Mutating an antibody Fv against an Amphi-Trp domain-containing protein

The target is an Amphi-Trp domain-containing protein from [Candida] subhashii, possibly just one domain of it: MSQKESFELTIKADSSMGDVKELMENVLDLGGTIIEQTPEHNSLEIRLPRGKINDLDVSHVEHLQYVDDSKGETTTW

The starting Fv, numbered sequentially along each chain, is: VH: EVQLQESGPGLVKPSQSLSLTCTVTGYSISSGHFWNWLRQLPGNKLEWMGYILYDGFTVYNPSLKRRISITRDTSKNQFFLQLNSVTTEDTATYYCARDLSRRRGDNSYWGQGTSVTVSS VL: DIQMTQTTSSLSASLGDRVTISCRASQDVGTYLNWYQQKPDGTVKLLIYYASKLQSGVPSRFSGSGSGTDYSLTISNLDQDDIATYFCQQDHSLPDTFGGGTKLEIK

All structures and outcomes here are model predictions, not experimental results.

The first design is light D91V, in CDR-L3, where the aspartate makes a backbone-to-backbone hydrogen bond with target G18. The mutation appears to impair predicted binding severely against the starting baseline, and no reliable pose emerges. Valine could make the same bond, so the side chain is the likelier problem, perhaps because it removes a negative charge near target K21.

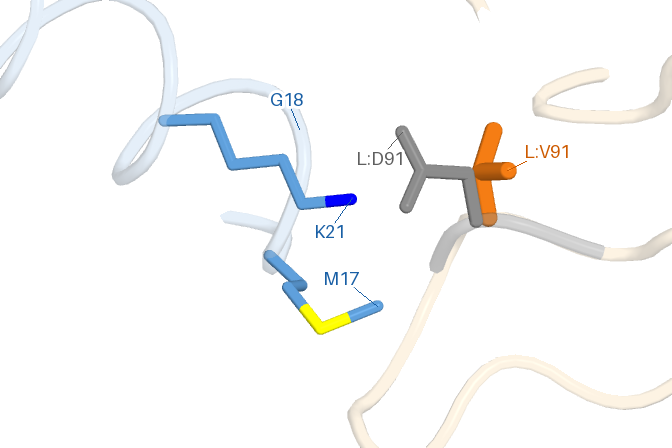
Light D91V on the baseline pose beside target M17, G18 and K21, with the old side chain gray, the new one orange and the target blue. The close-ups each come from a single predicted structure, whose polar contacts are dashed; some don't hold up in repeat predictions, and the text doesn't count them.

Light D91L+D96V changes that aspartate along with a second, which forms a salt bridge with target K21. The pair is predicted to weaken binding greatly, and the complex cannot be placed with confidence. Stripping acids from around a lysine is plausibly costly, though the two effects cannot be separated.

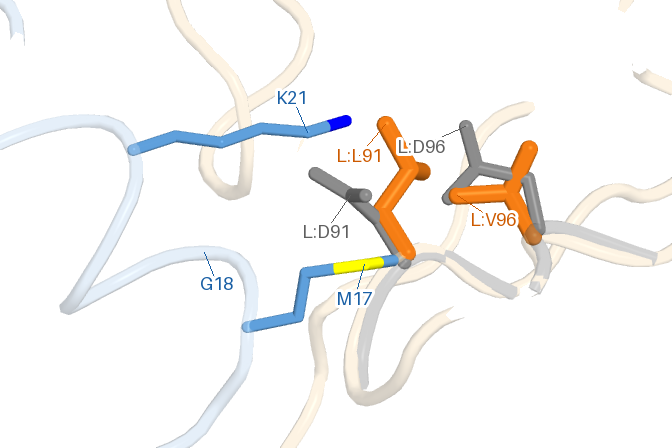
Light D91L+D96V on the baseline pose, with target M17, G18 and K21.

Light H92Y replaces a histidine that rests on target S16 and hydrogen-bonds, backbone to backbone, with target M17. This binder should hold the target less avidly than the baseline. Its pose is uncertain, so I can only guess that the larger ring suits this spot less well.

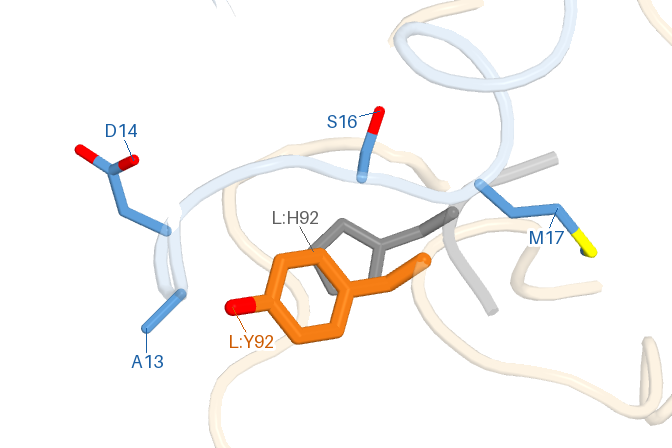
Light H92Y near target A13, D14, S16 and M17.

Light Y32F, in CDR-L1, alters a tyrosine that hydrogen-bonds to target S16 and D19 and lies against S16 and G18. The mutation appears to impair predicted binding, and the pose is unresolved. Phenylalanine lacks the hydroxyl, so a wholly nonpolar side chain may sit poorly at this polar patch.

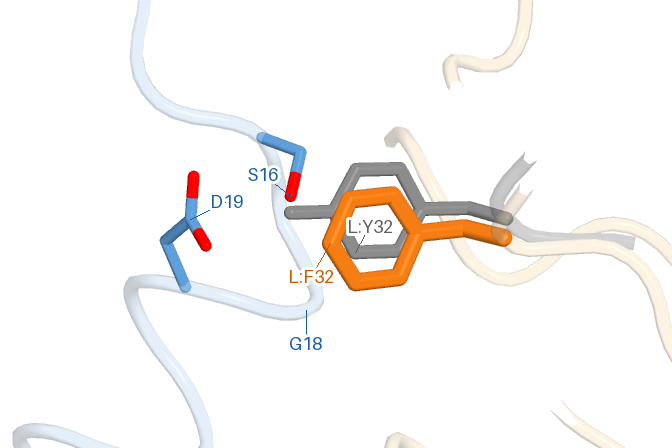
Light Y32F on the baseline pose, with target S16, G18 and D19.

Heavy H33F + light Y32W changes the same tyrosine along with a CDR-H1 histidine that has no stable target contact. The pair is predicted to strengthen binding greatly and becomes the baseline. Light W32 keeps the S16 hydrogen bond and the packing on S16 and G18, while heavy F33 makes no lasting contact.

CDR-H3 changes too: heavy D99 and R102 gain salt bridges to target K21 and E22 respectively, and heavy S101 hydrogen-bonds to target E25, although heavy R104 stops packing on E25. Better seating of this loop may explain the gain, but neither mutation can be credited alone.

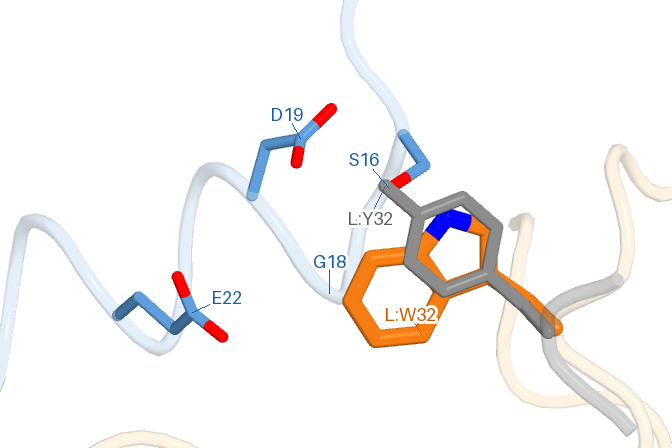
Light Y32W with target S16, G18, D19 and E22.

Light D91M replaces an aspartate that now only grazes target M17 and G18. The resulting binder should bind far less avidly than the baseline. The pose changes, and the methionine finds no consistent contact. As with valine, a hydrophobic substitute fares badly, suggesting that the acid matters more than its faint contacts imply.

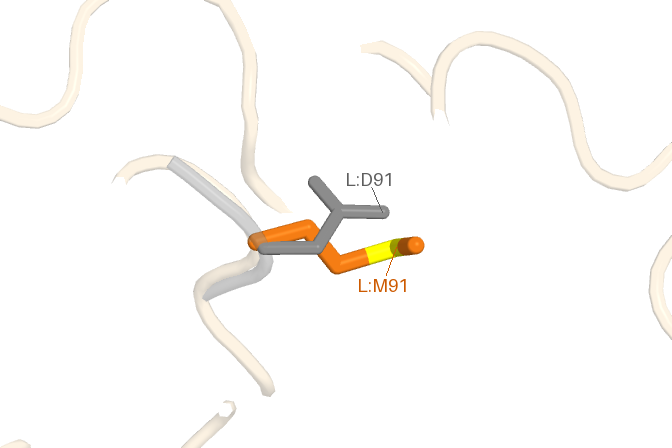
Light D91M, with the old binder laid onto the new pose and no target residue near enough to draw.

Heavy R104N removes a CDR-H3 arginine that forms a salt bridge with target D29. The mutation appears to impair predicted binding severely. The asparagine has no stable partner, and new packing of heavy Y51 on target K21 and heavy F57 on target M24 does not compensate. Reaching the acidic helix probably takes a long, positive side chain.

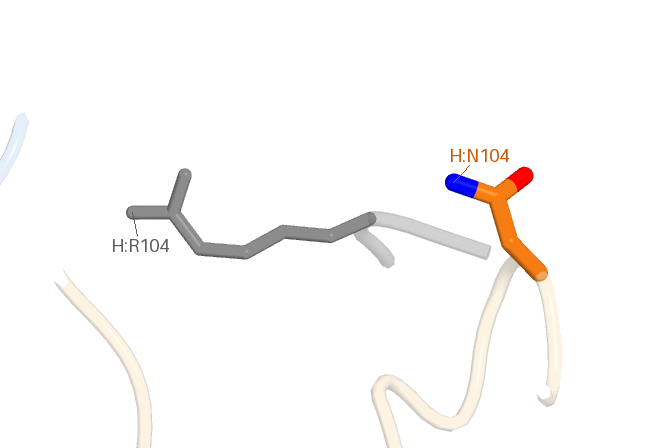
Heavy R104N, with the old binder laid onto the new pose and no target residue within drawing range.

Heavy R102Y replaces the arginine paired with target E22. It is predicted to weaken binding. The tyrosine still lies against E22 but cannot form a salt bridge, so the charge seems to be worth more than contact alone.

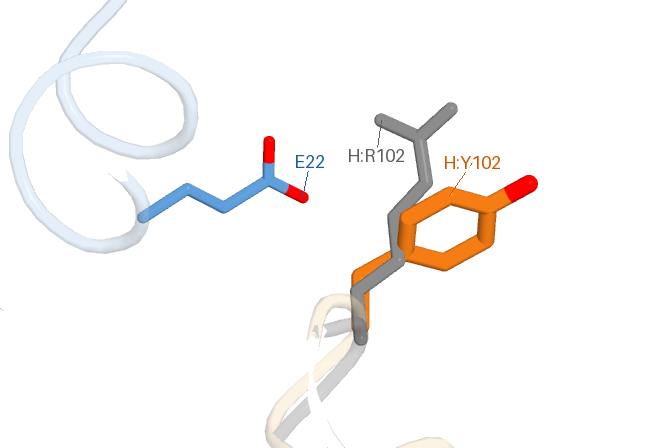
Heavy R102Y beside target E22.

Heavy L53I+Y54F changes neighbors in CDR-H2. The leucine packs against target M24 and L28; the tyrosine also touches L28 and hydrogen-bonds to target D29 and the E25 backbone. This binder should bind much less avidly than the baseline, and it has no dependable pose. The missing hydroxyl, isoleucine's different branching, or both could be responsible.

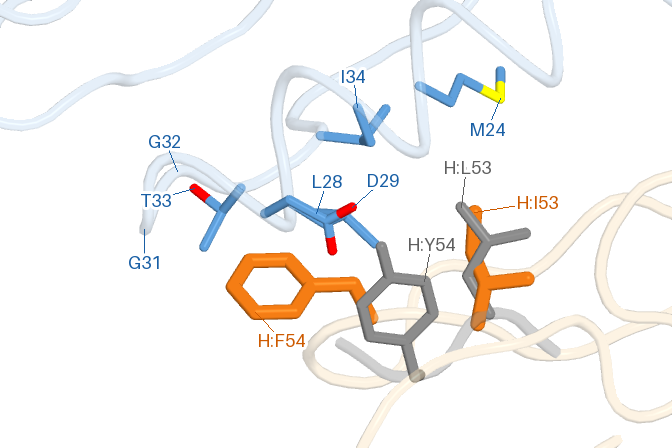
Heavy L53I+Y54F on the baseline pose, with target M24, L28, D29 and G31 through I34.

Heavy F34D, in CDR-H1, replaces a ring lying across target K21, M24 and E25. The mutation appears to be very damaging to predicted binding, and no convincing pose is found. Aspartate probably gives up the hydrophobic packing while bringing a negative charge close to E25.

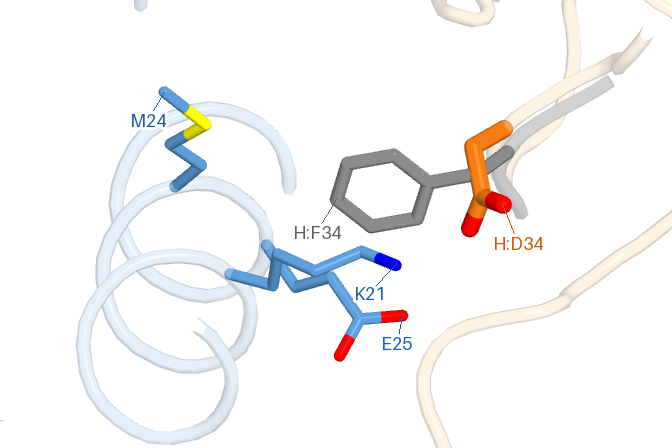
Heavy F34D on the baseline pose, with target K21, M24 and E25.

Light W32N exchanges the tryptophan that hydrogen-bonds to target S16 and covers S16 and G18. It is predicted to strengthen binding and joins heavy H33F in the baseline. The asparagine only brushes S16, but heavy R102 now packs against target G18 and pairs with both D19 and E22. The smaller residue may make room for that arginine. Tyrosine, tryptophan and asparagine all offer a polar group, which may be what phenylalanine lacked.

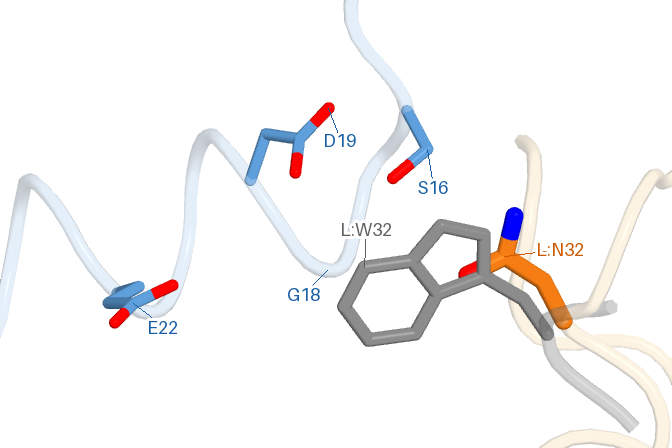
Light W32N with target S16, G18, D19 and E22.

Heavy F57K+R102Y changes that arginine together with a CDR-H2 phenylalanine resting on target strand residues I34, E36 and Q37. This binder should bind far less avidly than the baseline, and its pose cannot be trusted. R102Y was already unfavorable alone, and losing the ring on the strand may add to the cost, though the baseline has changed since then.

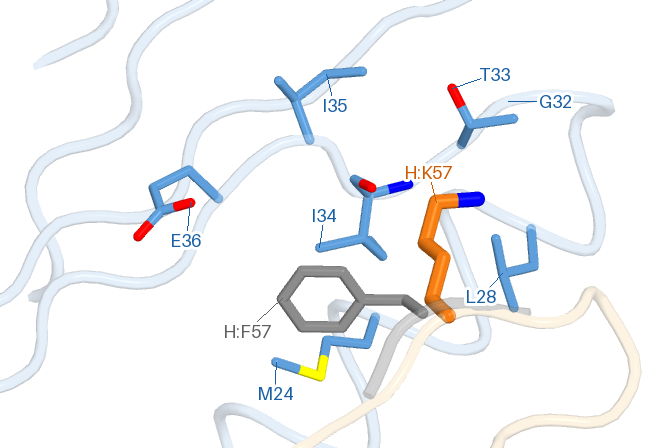
Heavy F57K on the baseline pose, with target M24, L28 and G32 through E36.

Light D91E lengthens the aspartate that lightly touches target M17 and G18. The mutation appears to have little effect on predicted binding and is not kept. Glutamate makes the backbone hydrogen bond with G18 and a salt bridge to target K21, without a net gain. Set beside the hydrophobic replacements, this suggests that the position favors an acid of either length.

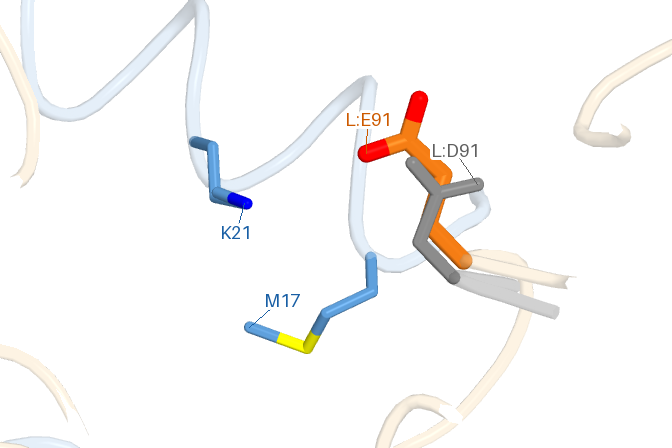
Light D91E with target M17 and K21.

Light H92S shrinks the histidine that lies on target S16 and bonds to the M17 backbone. It is predicted to weaken binding. The backbone bond survives, but the S16 packing is lost. Since tyrosine also fared worse, histidine's particular size and polarity may be what fits.

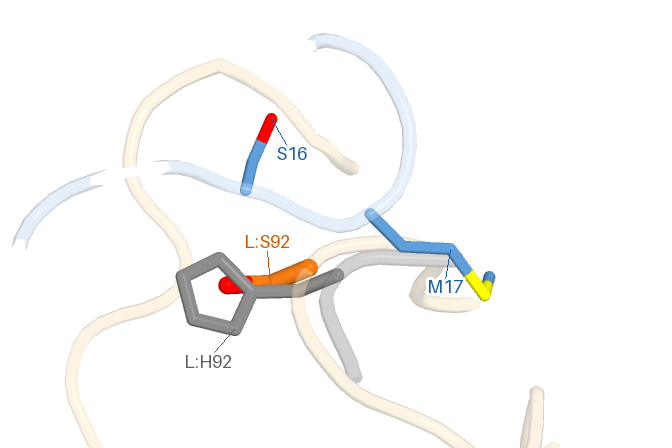
Light H92S with target S16 and M17.

Light G30K adds a side chain at a CDR-L1 position with no regular target contact. This binder should bind about as avidly as the baseline, which stays in place. The lysine just reaches target D14, and so glancing an encounter at the edge of the site probably adds little.

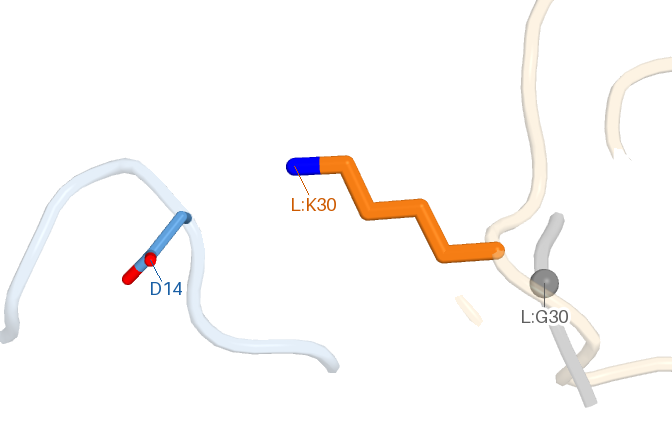
Light G30K near target D14.

Heavy Y51I+R102M replaces a CDR-H2 tyrosine lying against target K21 and the arginine that engages target G18, D19 and E22. The pair appears to impair predicted binding. The isoleucine loses contact, and the methionine only skims E22. The result again fits a need for positive charge at heavy 102, although the lost tyrosine may contribute.

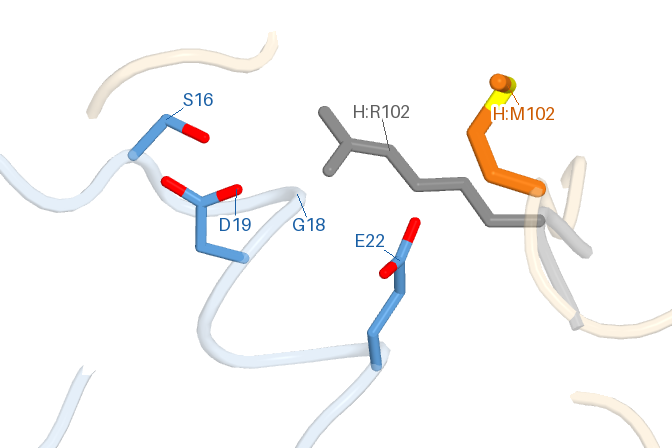
Heavy R102M with target S16, G18, D19 and E22.

Heavy R103K + light H92Y changes an arginine that packs along target E22, E25 and N26 and pairs with D29, plus the histidine at target S16 and M17. The combination is predicted to weaken binding. Lysine keeps everything but the E22 contact, the tyrosine retains the histidine's contacts, and heavy F57 picks up target M24. These small changes do not clearly explain the loss, and because H92Y was unfavorable earlier, the lysine cannot be singled out.

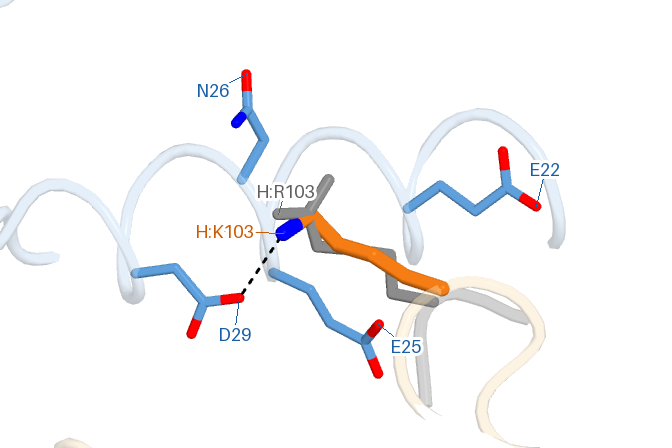
Heavy R103K with target E22, E25, N26 and D29.

The best design carries heavy H33F + light Y32N. It is predicted to bind far better than the starting Fv, with moderate confidence in the modelled interface. Its sequence is: VH: EVQLQESGPGLVKPSQSLSLTCTVTGYSISSGFFWNWLRQLPGNKLEWMGYILYDGFTVYNPSLKRRISITRDTSKNQFFLQLNSVTTEDTATYYCARDLSRRRGDNSYWGQGTSVTVSS VL: DIQMTQTTSSLSASLGDRVTISCRASQDVGTNLNWYQQKPDGTVKLLIYYASKLQSGVPSRFSGSGSGTDYSLTISNLDQDDIATYFCQQDHSLPDTFGGGTKLEIK

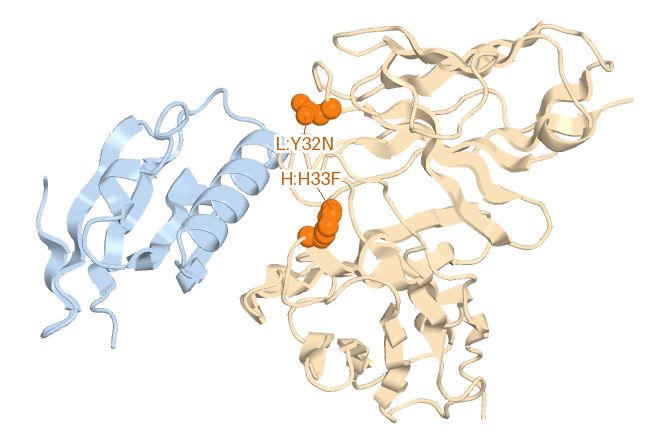
The whole final complex, with the target pale blue, the binder pale orange and side chains that differ from the start as orange spheres.

The predictions favor a binder that matches the charges along the target's helix. Arginines at heavy 102, 103 and 104 meet target D19, E22, E25 and D29, with the clearest evidence for keeping 102 and 104. Heavy D99 pairs with target K21, and light 91 does best as an acid. Alongside them, heavy F34 supplies a ring over target K21 and E25, and heavy L53, Y54 and F57 cover target M24, L28 and the neighboring strand, with hydrogen bonds from heavy Y54 and D55. Those CDR-H2 residues were changed only in pairs or not at all, so their individual needs are less certain.

Near target S16 and M17, the predictions favor histidine at light 92 and a small polar residue at light 32, in designs carrying heavy F33. They argue against neutralizing the CDR-H3 arginines, putting hydrophobic residues at light 91 or phenylalanine at light 32, and placing an acid at heavy 34.